Substitutions in a minibinder against a bacterial O-methyltransferase

The target was a bacterial ubiquinone biosynthesis O-methyltransferase.

Target sequence: MKLNSILELPVLYKLFSTLVGAQNSQSIFVNQYVRPVTGARILDIGCGPGNILDHLPQVDYFGFDFNPSYIESATRRYGDRGQFFCQRVSEAQVFLEQPESFDIVLAIGILHHLDDAEAIQLFDIAKRALKKGGRLVTFDGCYVKDQSPAAKYLLSRDRGQFVRDEKGYTDLARARFDNVVVSIRNDLLHIPYTHIMLECMK

Starting binder sequence: MKKLKDLTEKQRKEFEEALEAFQELAKKMREIIKKGDDRTDEDWKELSDLFGKFTRAFFKVMDSVDDGKNDFFDITFNQ

Predicted starting complex, target first:
């Protein structure tokens, strides 16, 4: 290999993400499913390094993640755009002191990491955090029939996770929310991959 | 995520293989762009094969340097 010896692992991730066309999926998700208004109060459960903020207007943003490296990165890059916490939402002062105060709760790429009991817990926390008329918006990979060889390999990488089909996700959401709008997309990447979005209205 | 200096020799070799696979893929992508309408089914098959090679090499690096929690969704959304 003759490449520059200072090349970092994040560069490899970015090369992969660019090739699969992931940049458009964040913008589409925000604009079509989250639909935030300026000044909305948003709780992001599992916020990662906070990249969703590149696609949000000026909002009152509270991001939570258990990964301290993600929270450190998010705070460094987006600390003027939001508040970031490395703790459980259920234990946070912002949640305990101001329940039912959020316009939108986000859970992006989270449900497919959670078993059924954990997912129900997430829906409970989201419902308790939301104002009347507020909504939880989720975004996850979804099982489909008839995968291309490349997509089949990528799905096998998700095999150790709790990736579900449409019914699997929908049944969990409806255990806690009466009004759930389900959307299935096959077009958010350059390669064949299916996403499911749930909009759960309080 | 580990820095390059924290990688074992095995991990660095796997990283280099992924970058080499990417270079082959990028070269083929440039060839297809240059061909325009002259591109063939064989060009697309080779591109698909090179993408598969890069994808497998990429995840080999990920499996070696990560605790196995990252998946395709996480990588594509949280870059």
């Amino acid at each position: 290999m003759k490449l520059n010896s200072i090349l970092e692992l994040p560069v490899l991730y970015k090369l992969f993400s660019t090739l699969v066309g992931a940049q458009n999926s964040q913008s589409i998700f925000v604009n079509q499913y989250v639909r935030p208004v300026t000044g909305a109060r948003i709780l992001d459960i599992g916020c990662g390094p906070g990249n969703i903020l590149d696609h949000l207007p000026q909002v009152d943003y509270f991001g939570f993640d258990f990964n301290p490296s993600y929270i450190e990165s998010a705070t460094r890059r987006y600390g003027d755009r939001g508040q970031f916490f490395c703790q459980r939402v259920s234990e946070a002062q912002v949640f305990l002191e101001q329940p039912e105060s959020f316009d939108i709760v986000l859970a992006i790429g989270i449900l497919h990491h959670l078993d059924d009991a954990e997912a129900i817990q997430l829906f409970d926390i989201a419902k308790r955090a939301l104002k009347k008329g507020g909504r939880l918006v989720t975004f996850d990979g979804c099982y489909v029939k008839d995968q291309s060889p490349a997509a089949k390999y990528l799905l096998s990488r998700d095999r150790g996770q709790f990736v579900r089909d449409e019914k699997g996700y929908t049944d969990l959401a409806r255990a806690r929310f009466d009004n759930v709008v389900v959307s299935i997309r096959n077009d958010l990447l350059h390669i064949p991959y299916t996403h499911i979005m749930l909009e759960c209205m309080k | 995520m580990k820095k390059l200096k924290d990688l074992t020799e095995k991990q660095r070799k796997e990283f280099e293989e992924a970058l080499e696979a990417f270079q082959e893929l990028a070269k083929k992508m440039r060839e297809i762009i240059k061909k325009g309408d002259d591109r063939t089914d064989e060009d697309w098959k080779e591109l698909s094969d090179l993408f598969g090679k890069f994808t497998r090499a990429f995840f080999k690096v990920m499996d070696s340097v990560d605790d196995g929690k990252n998946d395709f969704f996480d990588i594509t959304f949280n870059q």

All structures and binding outcomes described here were predicted by computation, and none was measured.

1. The predicted outcome of leucine in place of Phe51 and isoleucine in place of Thr76 was a gain in binding. The starting design had no reliable pose, but now Leu51 lay against target His190 and Ile191. Ile76 met target Phe16, Ser17 and Leu189, with a backbone hydrogen bond to Ser17. Aliphatic side chains plausibly suited these largely nonpolar patches, though their contributions could not be separated. This variant became the baseline.

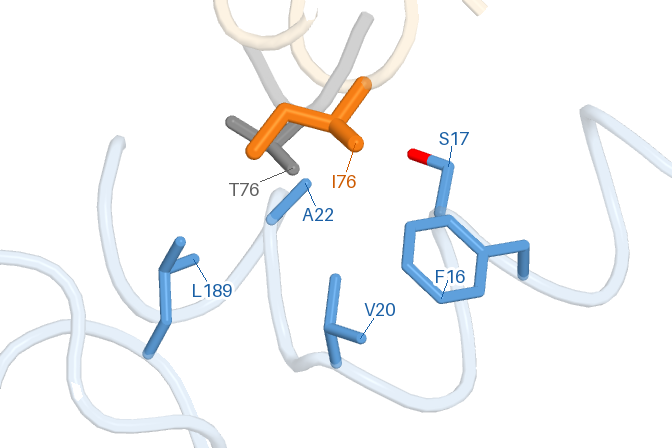
Isoleucine (orange) in place of binder Thr76 (gray), with target Phe16, Ser17, Val20, Ala22 and Leu189 in blue. Throughout, dashed lines are the polar contacts of just the one model drawn; the text goes by what most predictions agree on, which may be fewer bonds.

2. Alanine in place of Val61, with isoleucine in place of Asp63, greatly weakened predicted binding. Val61 had touched target Leu12, and Asp63 had formed salt bridges with target Arg157 and Arg159. The variant could not be placed reliably. Shortening a nonpolar side chain, removing a complementary charge, or both could have been responsible.

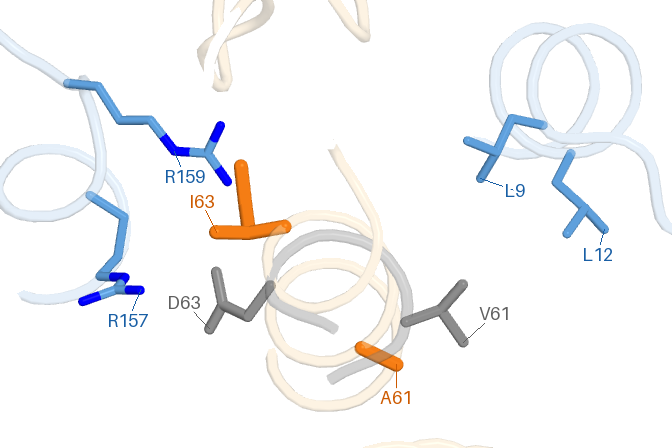
Alanine in place of binder Val61 and isoleucine in place of Asp63, with target Leu9, Leu12, Arg157 and Arg159.

3. For serine in place of Lys2 and arginine in place of Asp63, predicted binding was down, and no dependable pose emerged. Binder Lys2 had only grazed target Leu9, whereas Asp63 had paired with the target's arginines. A positive charge there would be expected to repel them, making Arg63 the likelier cause. The baseline was kept.

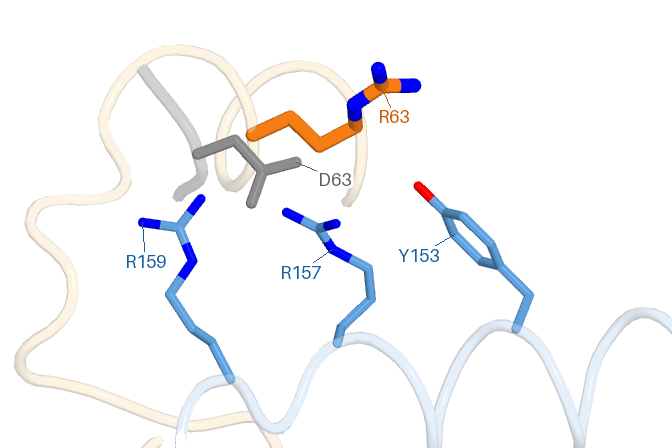
Arginine in place of binder Asp63, with target Tyr153, Arg157 and Arg159.

4. When tyrosine alone was introduced in place of Leu51, binding was predicted to weaken. Leucine had rested on target His190 and Ile191, but the variant had no well-defined pose. The site may have lacked room for an aromatic ring, a reading consistent with the unresolved pose of the starting design, which carried phenylalanine here.

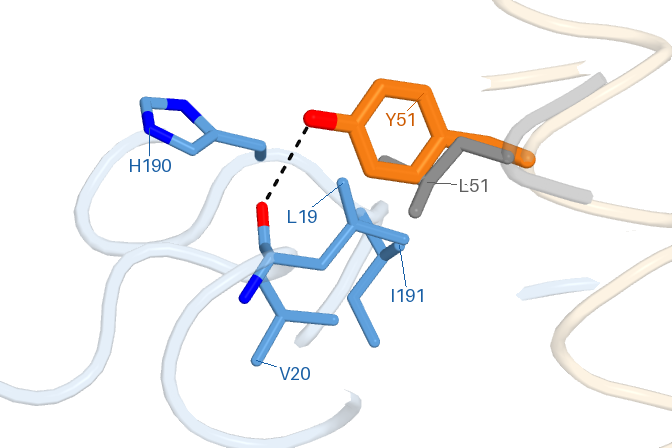
Tyrosine in place of binder Leu51, with target Leu19, Val20, His190 and Ile191.

5. With lysine in place of Glu16 and proline in place of Thr55, the binder ranked above the baseline in predicted binding. Binder position 16 made no lasting target contact in either form. Thr55, in the second helix, had touched only target Phe16, while Pro55 also reached Leu154 and Ile191. Proline usually strains a helix, but its nonpolar ring may have suited this hydrophobic cluster. The first helix also shifted its contacts, bringing binder Leu19 and Phe22 against target Leu12. Both substitutions were carried forward.

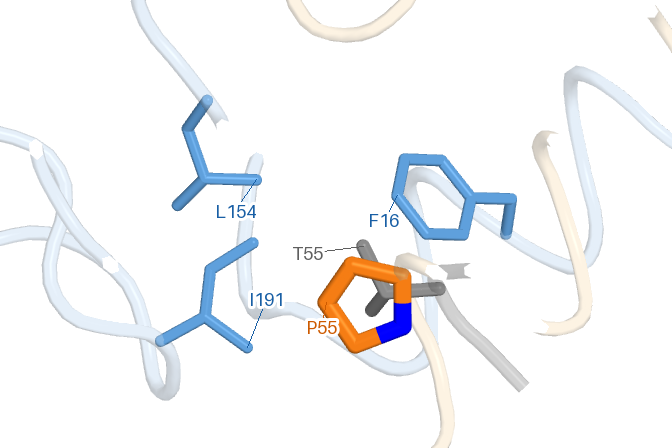
Proline in place of binder Thr55, with target Phe16, Leu154 and Ile191.

6. The variant with isoleucine in place of Phe77 and valine in place of Gln79 was expected to bind far less tightly than the baseline. Phe77 had lain against target Gln26, Ile108 and Phe139, with backbone hydrogen bonds to Gln26 and Asn51; isoleucine only brushed these residues. Val79 exchanged contact with target Tyr13 for Lys14, Ser17 and a backbone hydrogen bond to Asn51. Binder Phe72 and Phe73 lost their backbone bonds to target Asp158, suggesting that the whole C-terminal segment had loosened.

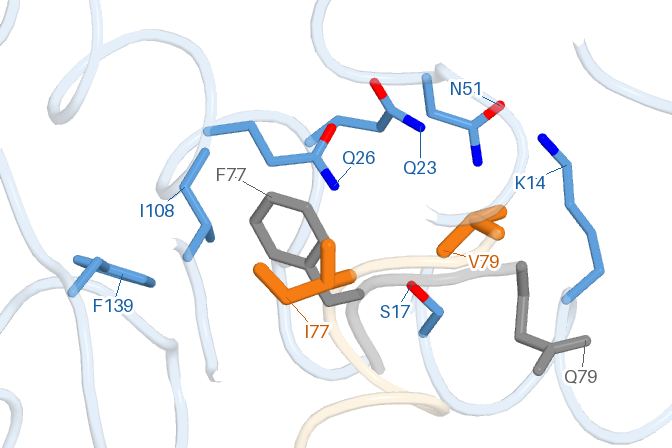
Isoleucine in place of binder Phe77 and valine in place of Gln79, with target Lys14, Ser17, Gln26, Asn51, Ile108 and Phe139.

7. The predicted outcome of arginine in place of Lys5 and valine in place of Phe54 was a large loss of binding, with no reliable pose. Binder Lys5 had made no steady contact, but Phe54 had covered target Phe16, Leu19 and Val20. Valine, smaller and less favorable in a helix, probably could not span this hydrophobic surface.

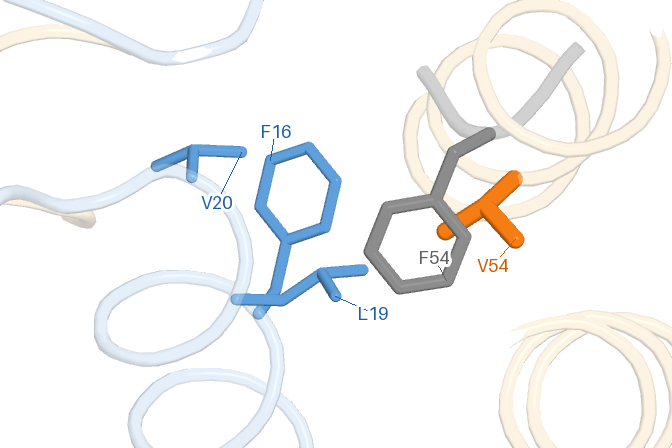
Valine in place of binder Phe54, with target Phe16, Leu19 and Val20.

8. Alanine in place of Gln23, with glycine in place of Phe59, sharply weakened predicted binding and left the pose uncertain. Gln23 had only skimmed target Met1 and Leu3, while Phe59 had leaned on target Tyr153 and Arg157. An aromatic ring can pack well against both, so its removal was the more plausible cause. Glycine may also have destabilized the helix.

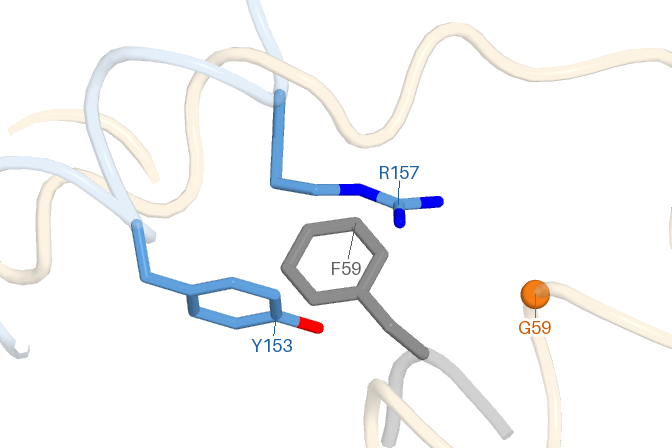
Glycine in place of binder Phe59, laid onto the baseline pose, with target Tyr153 and Arg157.

9. For phenylalanine in place of Gln23 and glutamine in place of Phe58, predicted binding was far down, and the binder could not be positioned reliably. Gln23 had been peripheral, whereas Phe58 had sat against target Tyr13 and Phe16. Burying a polar amide against these rings was probably costly, although the added bulk at position 23 could not be excluded.

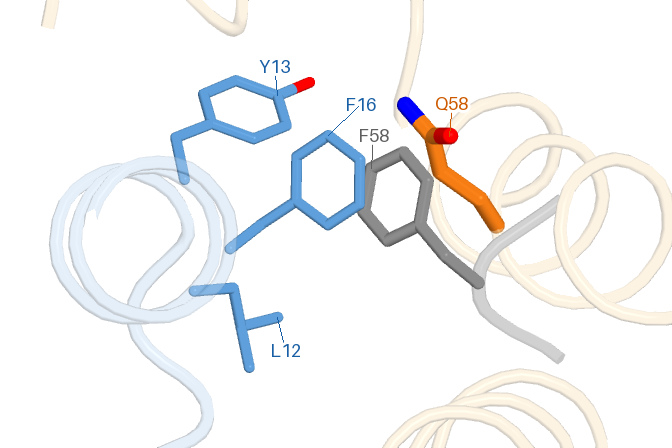
Glutamine in place of binder Phe58, with target Leu12, Tyr13 and Phe16.

10. When tyrosines were introduced in place of Phe15 and Phe77, binding was predicted to improve. Binder position 15 went from no steady contact to a light touch on target Leu7. Tyr77 kept the contacts with target Gln26 and Phe139 and the backbone bond to Asn51, left Ile108, and reached Ala22 and Ser25. It also hydrogen-bonded to target Ser25 and His195, suggesting that this site rewarded a ring with a polar tip, though the substitution was not tested alone. Both tyrosines entered the baseline.

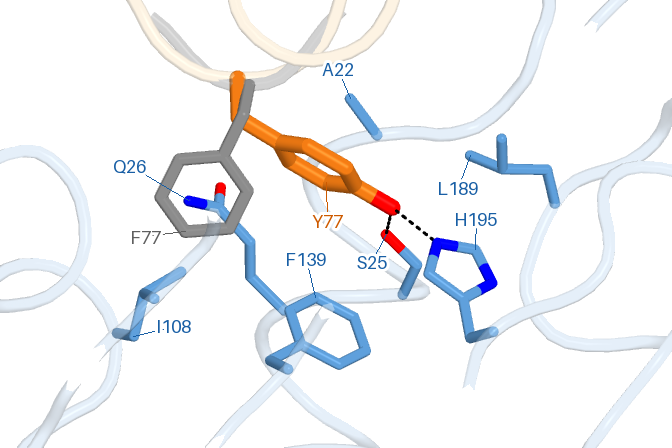
Tyrosine in place of binder Phe77, with target Ala22, Ser25, Gln26, Phe139 and His195.

11. With threonine in place of binder Leu7 and tyrosine in place of Phe59, the design ranked below the baseline in predicted binding. Neither residue at position 7 held a target contact. Tyr59 met target Tyr153 and Arg157 as phenylalanine had, and its hydroxyl found no partner there. Small gains and losses occurred elsewhere, and the contacts did not clearly explain the decline.

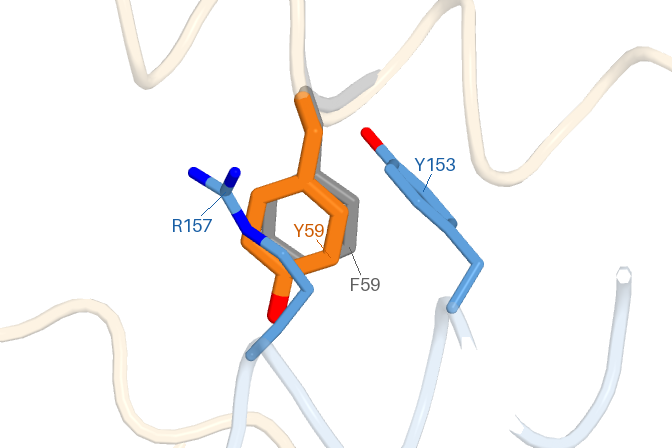
Tyrosine in place of binder Phe59, with target Tyr153 and Arg157.

12. The variant with glutamine in place of Leu51 and tryptophan in place of Met62 was expected to bind less tightly than the baseline. Gln51 still touched target His190. Met62 had reached target Leu9, Leu12 and Tyr13, whereas tryptophan kept only Tyr13, adding a hydrogen bond to it. The flexible methionine may have fitted better than a rigid ring, or the polarity of Gln51 may have been unfavorable.

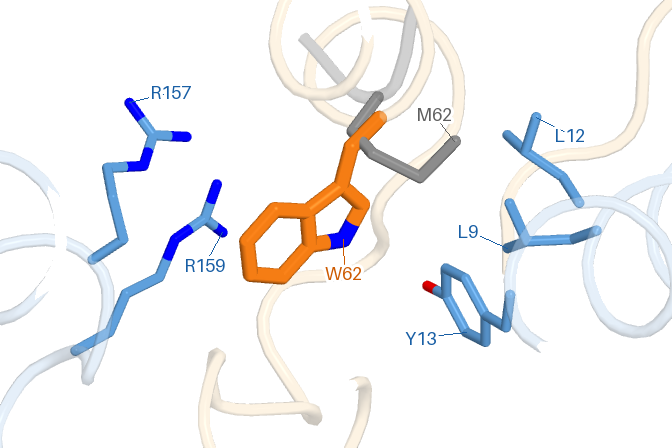
Tryptophan in place of binder Met62, with target Leu9, Leu12, Tyr13, Arg157 and Arg159.

13. The predicted outcome of arginine in place of Lys3 and asparagine in place of Phe59 was a severe loss of binding, without a dependable pose. The change at binder Lys3 was conservative and affected no steady contact. The likelier cause was that a small polar residue could not replace the ring against target Tyr153 and Arg157.

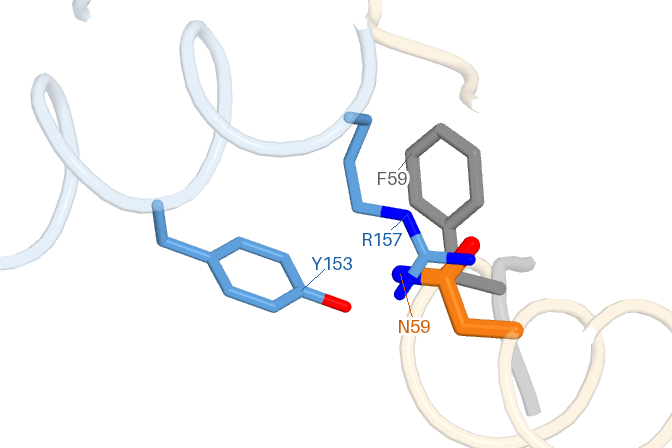
Asparagine in place of binder Phe59, laid onto the baseline pose, with target Tyr153 and Arg157.

14. Leucine alone in place of Phe58 strengthened predicted binding. It kept the contacts with target Tyr13 and Phe16 but gave up Leu12. Binder Phe59 now reached target Leu154, and binder Leu4 and Lys5 formed backbone hydrogen bonds with target Ser5 and Leu3, respectively, although some nonpolar contacts disappeared. Smaller than phenylalanine yet, unlike glutamine, still hydrophobic, leucine may have let the binder settle more favorably. This variant became the baseline.

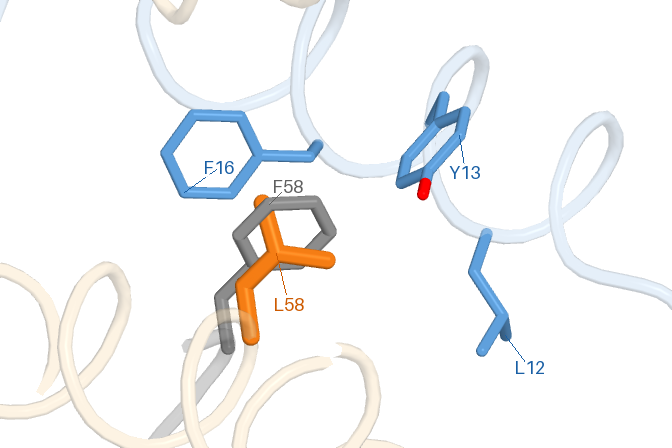
Leucine in place of binder Phe58, with target Leu12, Tyr13 and Phe16.

15. For phenylalanine in place of Lys3 and asparagine in place of Arg12, predicted binding was steeply down. Binder Lys3 had by now come to lie against target Asn4 and Ile6, and Arg12 against target Leu3. Neither replacement held a contact, and the backbone bonds from binder Leu4 and Lys5 vanished. The long, flexible side chains may have helped hold the two N-terminal segments together.

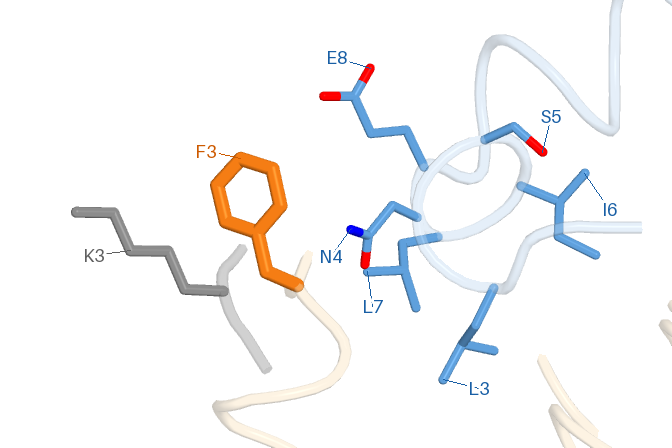
Phenylalanine in place of binder Lys3, with the target segment from Leu3 to Glu8.

16. When isoleucine was introduced in place of Phe59 and leucine in place of Ile76, binding was predicted to weaken greatly. Ile59 kept target Tyr153 and Arg157 but lost Leu154. Leu76 kept target Leu189 and Tyr193 but lost Ala22 and the backbone bond to Ser17. The N-terminal backbone pairing also disappeared. Both replacements were hydrophobic, so shape probably mattered at one or both sites.

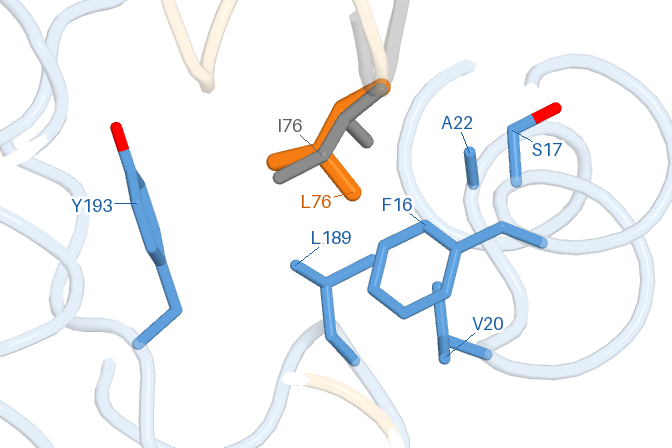
Leucine in place of binder Ile76, with target Phe16, Ser17, Val20, Ala22, Leu189 and Tyr193.

The best design was variant 14, which carried Tyr15, Lys16, Leu51, Pro55, Leu58, Ile76 and Tyr77. It had a confidently modelled interface and was predicted to bind far better than the starting design.

Final binder sequence: MKKLKDLTEKQRKEYKEALEAFQELAKKMREIIKKGDDRTDEDWKELSDLLGKFPRALFKVMDSVDDGKNDFFDIIYNQ

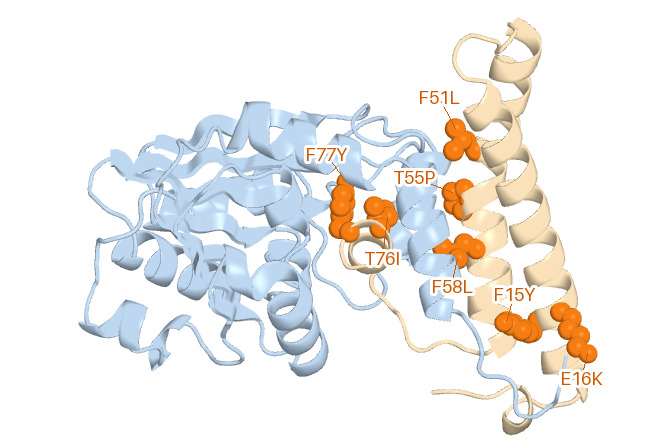
The final complex, with the target in pale blue, the binder in pale orange and side chains differing from the start as orange spheres.

The predictions favored a nonpolar face on the binder's second helix: Phe54, Pro55 and Leu58 around target Phe16, Leu51 at His190, Val61 at Leu12 and Met62 at Tyr13. Beside target Arg157 they favored plain phenylalanine at binder position 59 and a negative charge at 63. In the third helix they favored Ile76 against target Leu189 and Tyr77 bonding to Ser25 and His195; binder Phe72 and Phe73 also packed extensively but were never varied. Binder Lys3 and Arg12 appeared to support backbone pairing with the target's N-terminus.

Only the preferences for leucine over tyrosine at 51 and over phenylalanine at 58 came from single substitutions. With that caution, the predictions argued against aromatic or polar residues at binder position 51, small residues at 54, polar ones at 58, replacement of Phe59, bulk at 62, loss of the acid at 63 and removal of the ring at 77.